The starting design was a 67-residue minibinder aimed at an inducible metalloproteinase inhibitor-like protein from Ostrinia. No experimental measurements went into this work, and every structure and binding effect is a computational prediction.

Target: MAVQFKFLVVLVLVFYANSASCDESPCPDGETLSSCAPVGCDAEYCPLSEYAPQTCPESIECLPGCVCGFNRHRDRITDECILTADCPPFPCEGPNENYDACPPVCPGETCTDFLNNSTCPKYHIGIVVPCKPACRCDKGYNRDPTGICVNSAECTL

Starting design: GDPDTPYKVRVERYNEDYYIVRIYDKENGNEVAAKKIKKDDIDELREFLKKYGYDDRDVDALIYYAQ

Predicted starting complex, target first:
């Protein structure tokens, strides 16, 4: 009788302790609190295409809320912030290009960038460049002035 | 080379017309400030980032990489 009562009280306390210790943050894992959450913004979700319009309304005020952490987007099915690299890839419609979850922003991939050996802007420590999924020209290809990936040997100024 | 700051900064596209600029405490990773700024209002972006020790070269780089 006394042993079972003490065992039951211990089990209840352990259960409450687990519940009480489950979240010291106002945001779920993978999210951080922000004073300017992109509420109603499609841009927080895994992108459906490279060129889909951003659907964040211009007039939305900054509202506090949880935002996805660095290099995360919301899964469209679960609403959870997942790694951007784990987003479903969208199809690339042009020739000689494929989906890249985190392509380099610089150097650019145009024929002009290739022929001019374009350089990248310098920035000091503490600037964070997030991944932006895109269709990227295959190795050995560059974008011509119409946006089509052509063999790099065919690039002209 | 540039002076170390106590911050991290991230500039993101909000939509076709706006950036969101986020400033984080380098040590704890918490957001210190965030602001929605029109892409064509470079003076507002410059003045906001200047409060946190970022110069014109940093502003130019942030705009380039926020594409």
């Amino acid at each position: 009788m006394a042993v079972q009562f003490k065992f039951l009280v211990v089990l209840v306390l352990v259960f409450y302790a687990n519940s009480a210790s489950c979240d010291e943050s106002p945001c779920p894992d993978g999210e951080t609190l922000s004073s300017c959450a992109p509420v109603g913004c499609d841009a927080e979700y895994c992108p459906l295409s490279e060129y889909a319009p951003q659907t964040c309304p211009e007039s939305i005020e900054c509202l506090p809320g949880c935002v996805c952490g660095f290099n995360r987007h919301r899964d469209r099915i679960t609403d959870e912030c997942i790694l951007t690299a784990d987003c479903p890839p969208f199809p690339c419609e042009g020739p000689n290009e494929n989906y890249d979850a985190c392509p380099p922003v610089c150097p650019g991939e145009t024929c002009t960038d290739f022929l001019n050996n374009s350089t990248c802007p310098k920035y000091h420590i503490g600037i964070v460049v997030p991944c932006k999924p895109a269709c990227r020209c295959d190795k050995g290809y560059n974008r011509d002035p119409t946006g089509i990936c052509v063999n790099s040997a065919e690039c002209t100024l | 080379g540039d002076p170390d700051t106590p911050y991290k900064v991230r500039v993101e596209r909000y939509n076709e017309d706006y950036y969101i600029v986020r400033i984080y405490d380098k040590e704890n990773g918490n957001e210190v400030a965030a602001k929605k700024i029109k892409k064509d209002d470079i003076d507002e972006l410059r003045e906001f980032l200047k409060k946190y020790g970022y110069d014109d070269r940093d502003v130019d780089a942030l705009i380039y990489y926020a594409q």

The binder's first strand paired with a target loop, V9 making backbone hydrogen bonds to target G126 and V128. Its second helix lay against target V105, C106, P121, Y123 and I127. Elsewhere, binder R22 and E31 hydrogen-bonded to the target around S34.

## Candidate 1: N15H and Y65E

N15, on the first strand, grazed target C56, P57 and E58, while helix residue Y65 rested on target V105, C106, P121, Y123 and V129. Following both mutations, the binder was predicted to bind about as tightly as the parent sequence, which was kept. H15 met target E58, and E65 retained V105 and gained a backbone hydrogen bond to target K132. The pose shifted, and new contacts may have offset the lost ring.

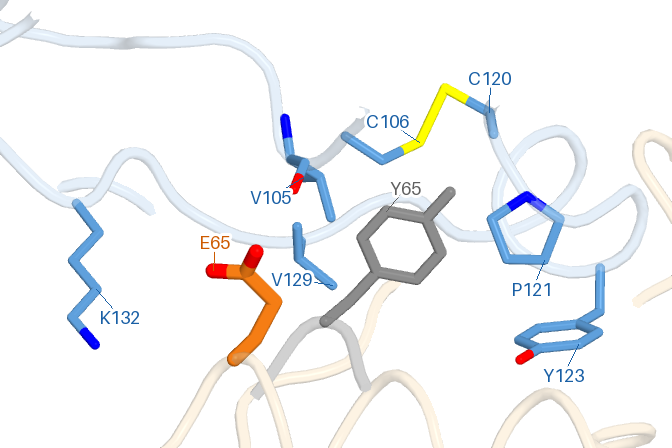
Y65E near target V105, P121 and Y123, with the old side chain gray, the new one orange and target residues blue. In every panel, a dashed line is a polar contact in that particular model; only those that persist from model to model count as bonds in the text.

## Candidate 2: V9G and Y65V

V9 leaned on target I127 alongside its backbone pairing, and Y65 covered the patch around target V105. When both were replaced, predicted binding persisted essentially unchanged, so the parent stayed. G9 kept the backbone hydrogen bonds, which need no side chain, and V65 still reached target V105 and V129.

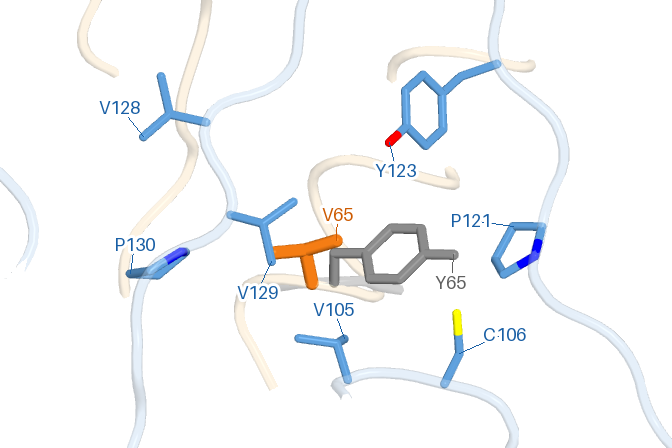
Y65V beside target V105, Y123 and V129.

## Candidate 3: K38R

K38, on the third strand, had no lasting contact with the target. With K38R, the binder was expected to bind about as tightly, and the mutation was left behind. Arginine kept the positive charge and likewise found no partner.

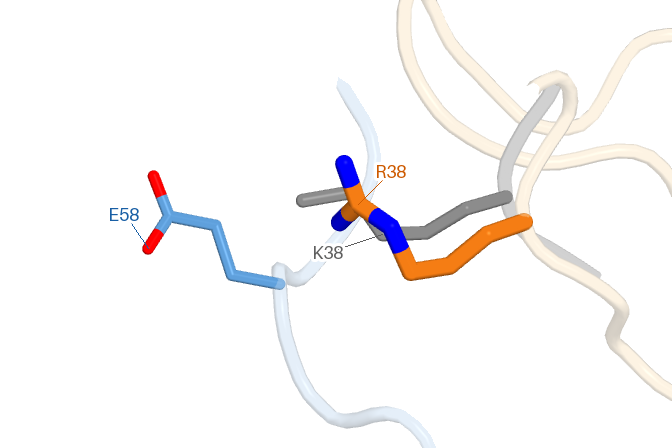
K38R and target E58.

## Candidate 4: V11L and K36L

V11, on the first strand, made no steady target contact, and K36, on the third, only brushed target C36 and the stretch from P57 to C62. Following these mutations, the binder was predicted to bind more tightly, and it became the parent sequence. L36 settled against target C36, I60 and C62, while L11 stayed out of the interface. Leucine probably suited that nonpolar patch better than a charged lysine, although neither mutation was tried alone.

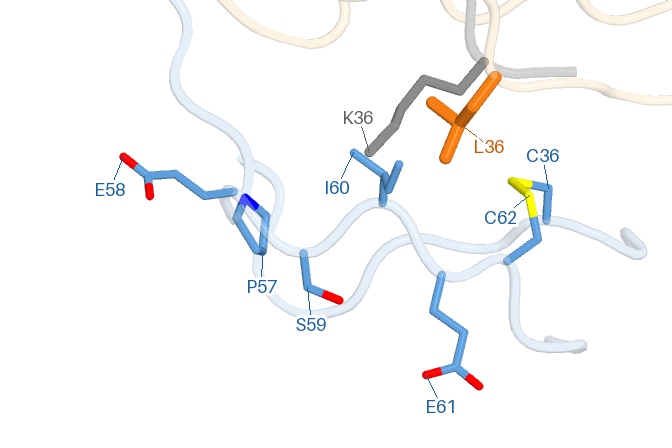
K36L among target C36, I60 and C62.

## Candidate 5: V9T and Y65V

In the parent model used for this comparison, V9 only skimmed target F70, V128 and P130, and Y65 lay on target V105 and V129. When the pair was applied, predicted binding weakened, and both were dropped. The new residues touched the same partners, but binder Y64 lost target P121. Y65V had been tolerated alongside V9G, which casts suspicion on the polar threonine, though the parent had also changed.

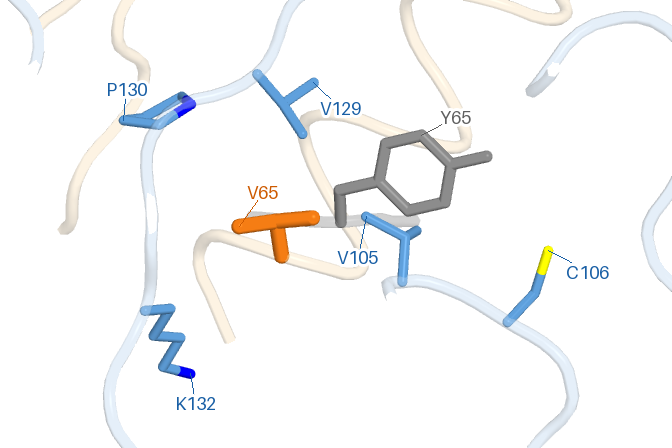
Y65V near target V105 and V129.

## Candidate 6: A61V

A61 faced target Y123 from the second helix. With A61V, the binder was expected to bind more tightly, and the mutation joined the parent sequence. Valine touched the same ring, probably filling the space more fully. Binder Y54 also gained contact with target H124 and a hydrogen bond to the G126 backbone, and binder Y65 bonded to the target P121 backbone, although a few contacts elsewhere disappeared.

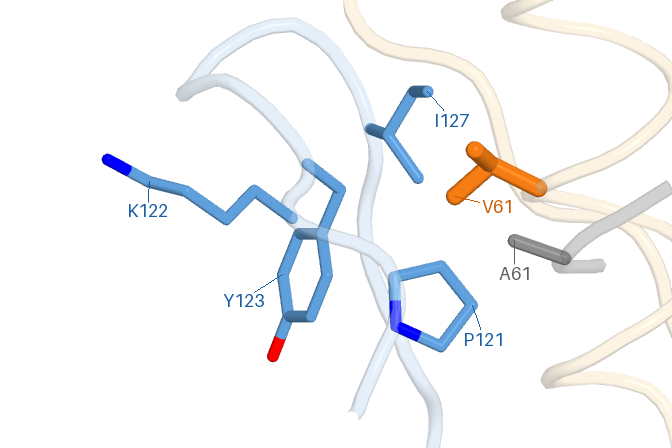
A61V beside target Y123 and I127.

## Candidate 7: V9I and R10E

V9 paired with target G126 and V128 and touched I127, while its neighbor R10 lay across target F70 and P130. Following these mutations, the binder was predicted to bind less tightly, so neither was kept. E10 held arginine's contacts and added a hydrogen bond to the target N71 backbone, but I9 lost G126 and I127. The looser strand pairing may have been the cost, though the charge reversal could also have mattered.

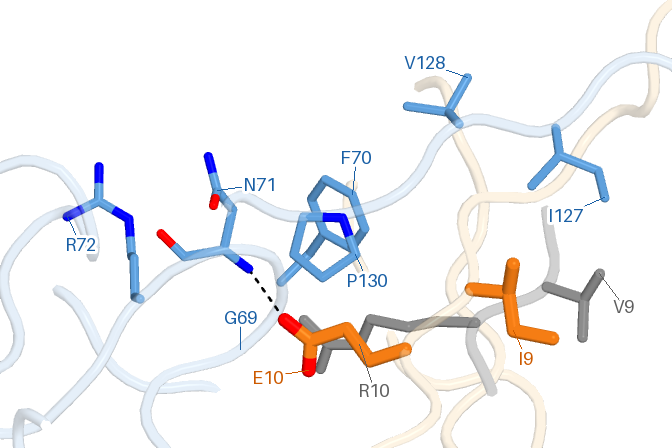
V9I and R10E near target F70, I127, V128 and P130.

## Candidate 8: I20R and I37V

I20, on the second strand, lightly touched target C36, and I37, on the third, had no steady partner. When both were mutated, modelled binding weakened, and the parent stood. V37 remained uninvolved. R20 formed a salt bridge with target E44, but binder R22 lost its hydrogen bonds to target S34 and C36, perhaps disturbed by another long, positive side chain nearby.

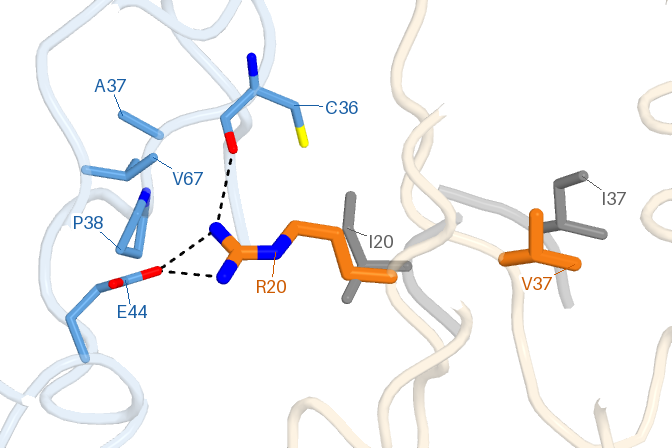
I20R and I37V, with target C36, P38 and E44.

## Candidate 9: Y14A and Q67D

Y14, on the first strand, rested on target C56 and hydrogen-bonded to the P57 backbone, while terminal Q67 just reached target K132. With this pair, the binder was expected to bind less tightly, and it was set aside. A14 made only glancing contacts, and D67's backbone hydrogen bond to K132 apparently did not make up for the missing tyrosine.

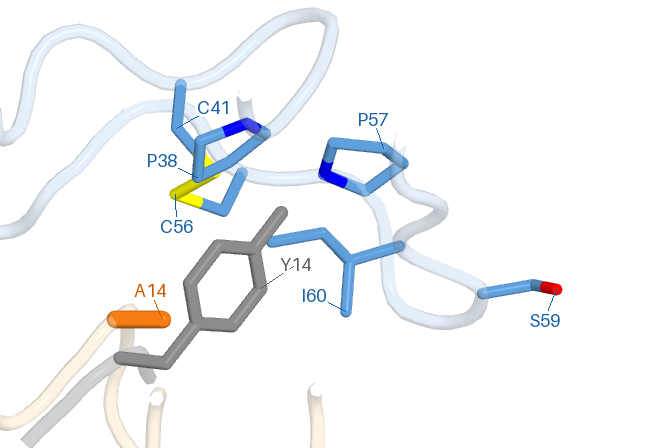
Y14A near target C56, P57 and I60.

## Candidate 10: P3D

P3, in the opening loop, grazed target I125. Following P3D, the binder was predicted to bind less tightly, so proline stayed. D3 only brushed target H124 to G126, and binder Y54 lost its H124 contact and G126 hydrogen bond. Proline's rigidity may have helped keep this corner in order.

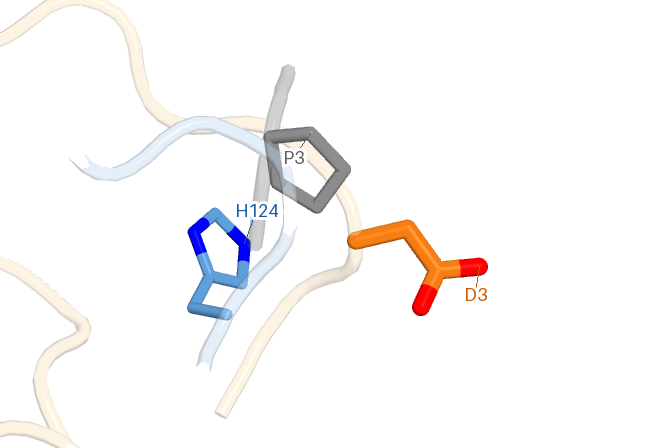
P3D near target H124, with the old binder laid onto the new pose.

## Candidate 11: R22H

R22 reached from the second strand to hydrogen-bond with target S34 and the C36 backbone. When R22H was applied, predicted binding weakened, and the mutation was discarded. Histidine made only faint contact with either residue, probably because it lacks arginine's reach.

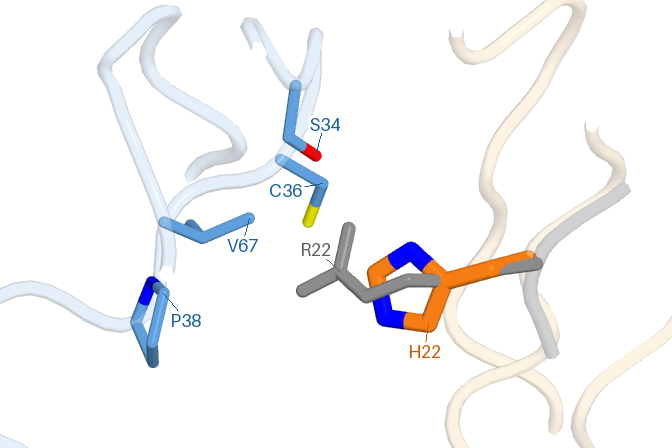
R22H facing target S34 and C36.

## Candidate 12: G1S

G1, at the binder's tip, made slight contact with target H124. With G1S, the binder was expected to bind less tightly, so glycine remained. Serine found no steady partner, the pose moved, and binder V9 lost target G126 and I127. The contacts do not explain why so small a change did this.

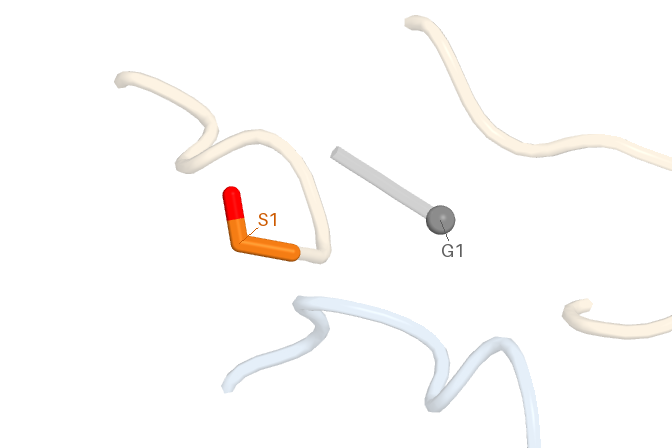
G1S, with the old binder laid onto the new pose and no target residue close enough to draw.

## Candidate 13: Y54F and Y64F

Loop residue Y54 lay against target H124 and G126, hydrogen-bonding to the G126 backbone, and helix residue Y64 covered target C106 and P121. Following both mutations, the binder was predicted to bind about as tightly as the parent, which was retained. The phenylalanines kept the packing without that hydrogen bond, suggesting that the rings mattered more than the hydroxyls.

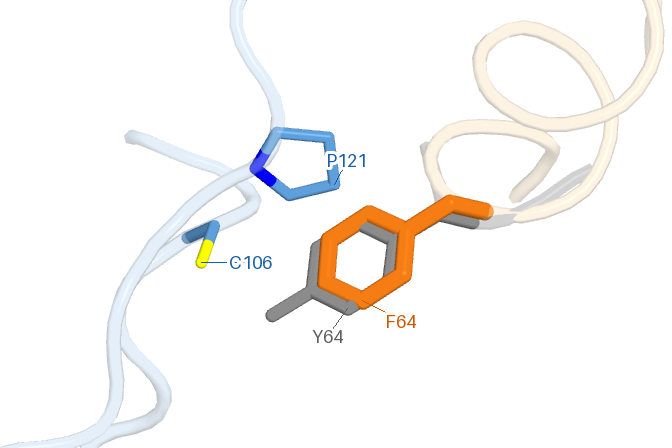
Y64F against target C106 and P121.

## Candidate 14: E31L

E31, in a binder loop, hydrogen-bonded to target S34 and S35. When E31L was applied, predicted binding weakened sharply, and glutamate was kept. Leucine still touched S34 but had no polar group to offer the serines. The pose shifted and binder V9 lost its backbone pairing, so E31 probably helped position the whole binder.

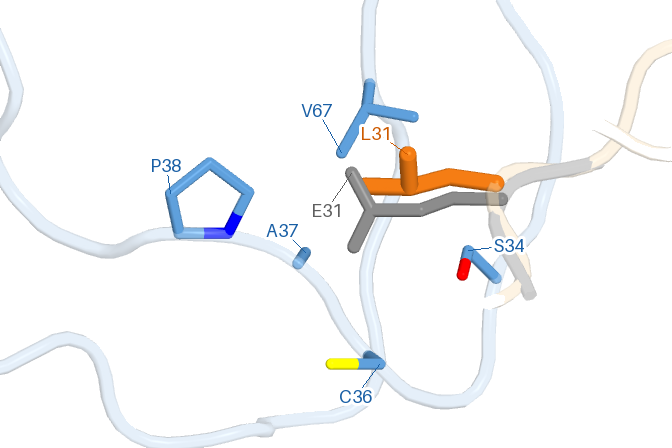
E31L near target S34 and C36, with the old binder laid onto the new pose.

## Candidate 15: Y65T

Y65 spanned target V105, C106, P121, Y123 and V129 and hydrogen-bonded to the P121 backbone. With Y65T, the binder was expected to bind less tightly, and the parent was unchanged. In a shifted pose, threonine kept only V105 and added a backbone hydrogen bond to target K132. Lost coverage is a plausible cause, but glutamate and valine had been tolerated here in paired mutations of the starting design, so the ring's value may depend on its surroundings.

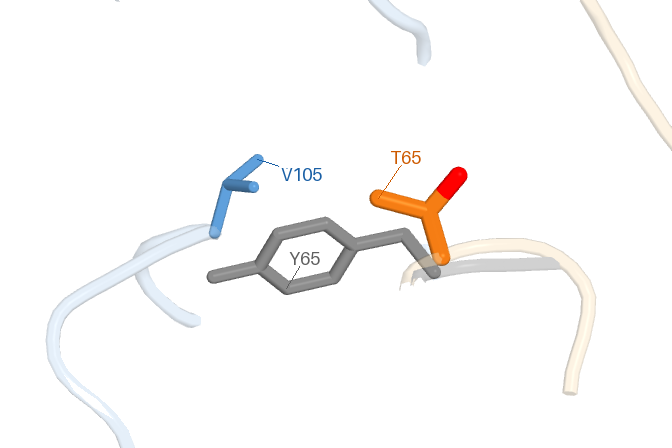
Y65T beside target V105, with the old binder laid onto the new pose.

## Candidate 16: R10G and Y18H

R10 lay on target F70 and P130, and Y18, on the second strand, touched target I60. Following these mutations, the binder was predicted to bind more tightly, and both entered the parent sequence. H18 kept I60, while G10 merely grazed target V128. No new packing explains the gain. Removing a bulky charge from a nonpolar surface may have helped, but the two effects cannot be separated.

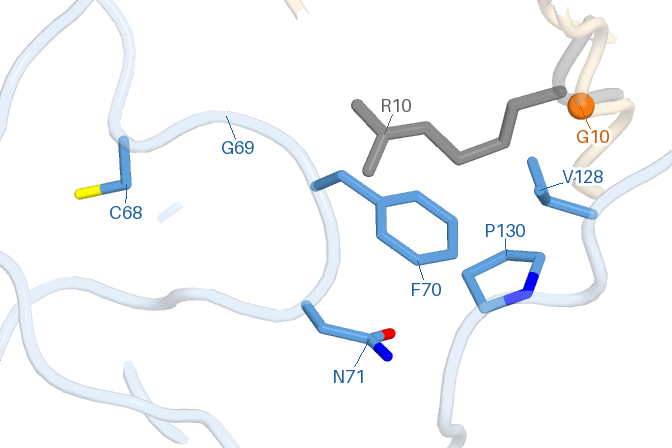
R10G near target F70, V128 and P130.

## Candidate 17: L62Y

L62, on the second helix, sat against target I127. When L62Y was applied, modelled binding weakened greatly, so leucine stayed. Tyrosine reached target V129 as well, but the pose moved and binder V9 lost both its backbone pairing and its contact with I127. The larger ring probably crowded the target loop away from the strand.

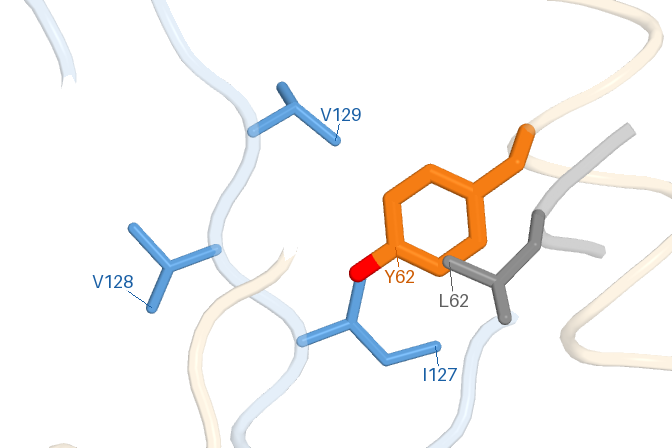
L62Y beside target I127, V128 and V129.

## Candidate 18: Y7N and V61A

Y7, on the first strand, brushed target G126, and V61 pressed on target Y123. With both mutations, the binder was expected to bind far less tightly, and neither was adopted. N7 and A61 kept those partners, but binder Y54 lost its packing on target H124 and G126, and binder H18 lost target I60. This fits the earlier benefit of valine at 61, although Y7N may share the blame.

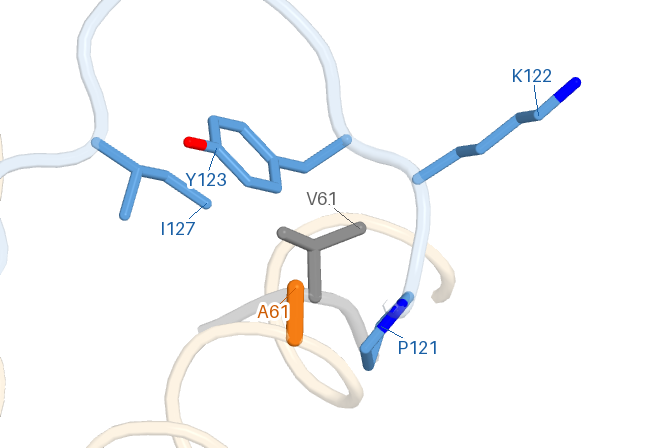
V61A beside target Y123 and I127.

## What the predictions favor

The best design was candidate 16, carrying R10G, V11L, Y18H, K36L and A61V. It had a confidently modelled interface and was predicted to bind far more tightly than the starting design.

Final design: GDPDTPYKVGLERYNEDHYIVRIYDKENGNEVAAKLIKKDDIDELREFLKKYGYDDRDVDVLIYYAQ

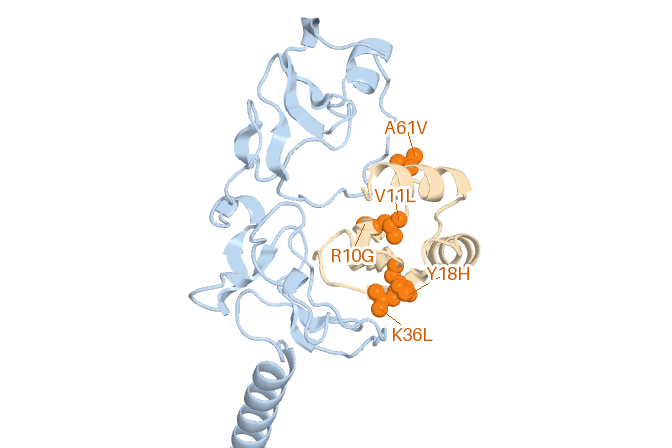
The final complex, with the target pale blue, the binder pale orange and side chains that differ from the start as orange spheres.

The predictions favor backbone pairing between binder position 9 and target G126 and V128, supported by well-fitted nonpolar side chains: leucine at 62 against target I127, valine at 61 against target Y123, and leucine at 36 against target C36, I60 and C62. Aromatic rings suited binder positions 54 and 64, with or without a hydroxyl, and tyrosine gave the broadest coverage at 65. Around target S34 and S35, the models preferred the long polar side chains of binder R22 and E31.

They argue against extra bulk at binder position 62, a nonpolar residue at 31, a shorter one at 22 and, less certainly, arginine at 20. Even the lightly engaged G1 and P3 were sensitive to change. Gaining a contact was often not enough, and the clearest predicted losses came when the strand pairing or the packing around it was disturbed.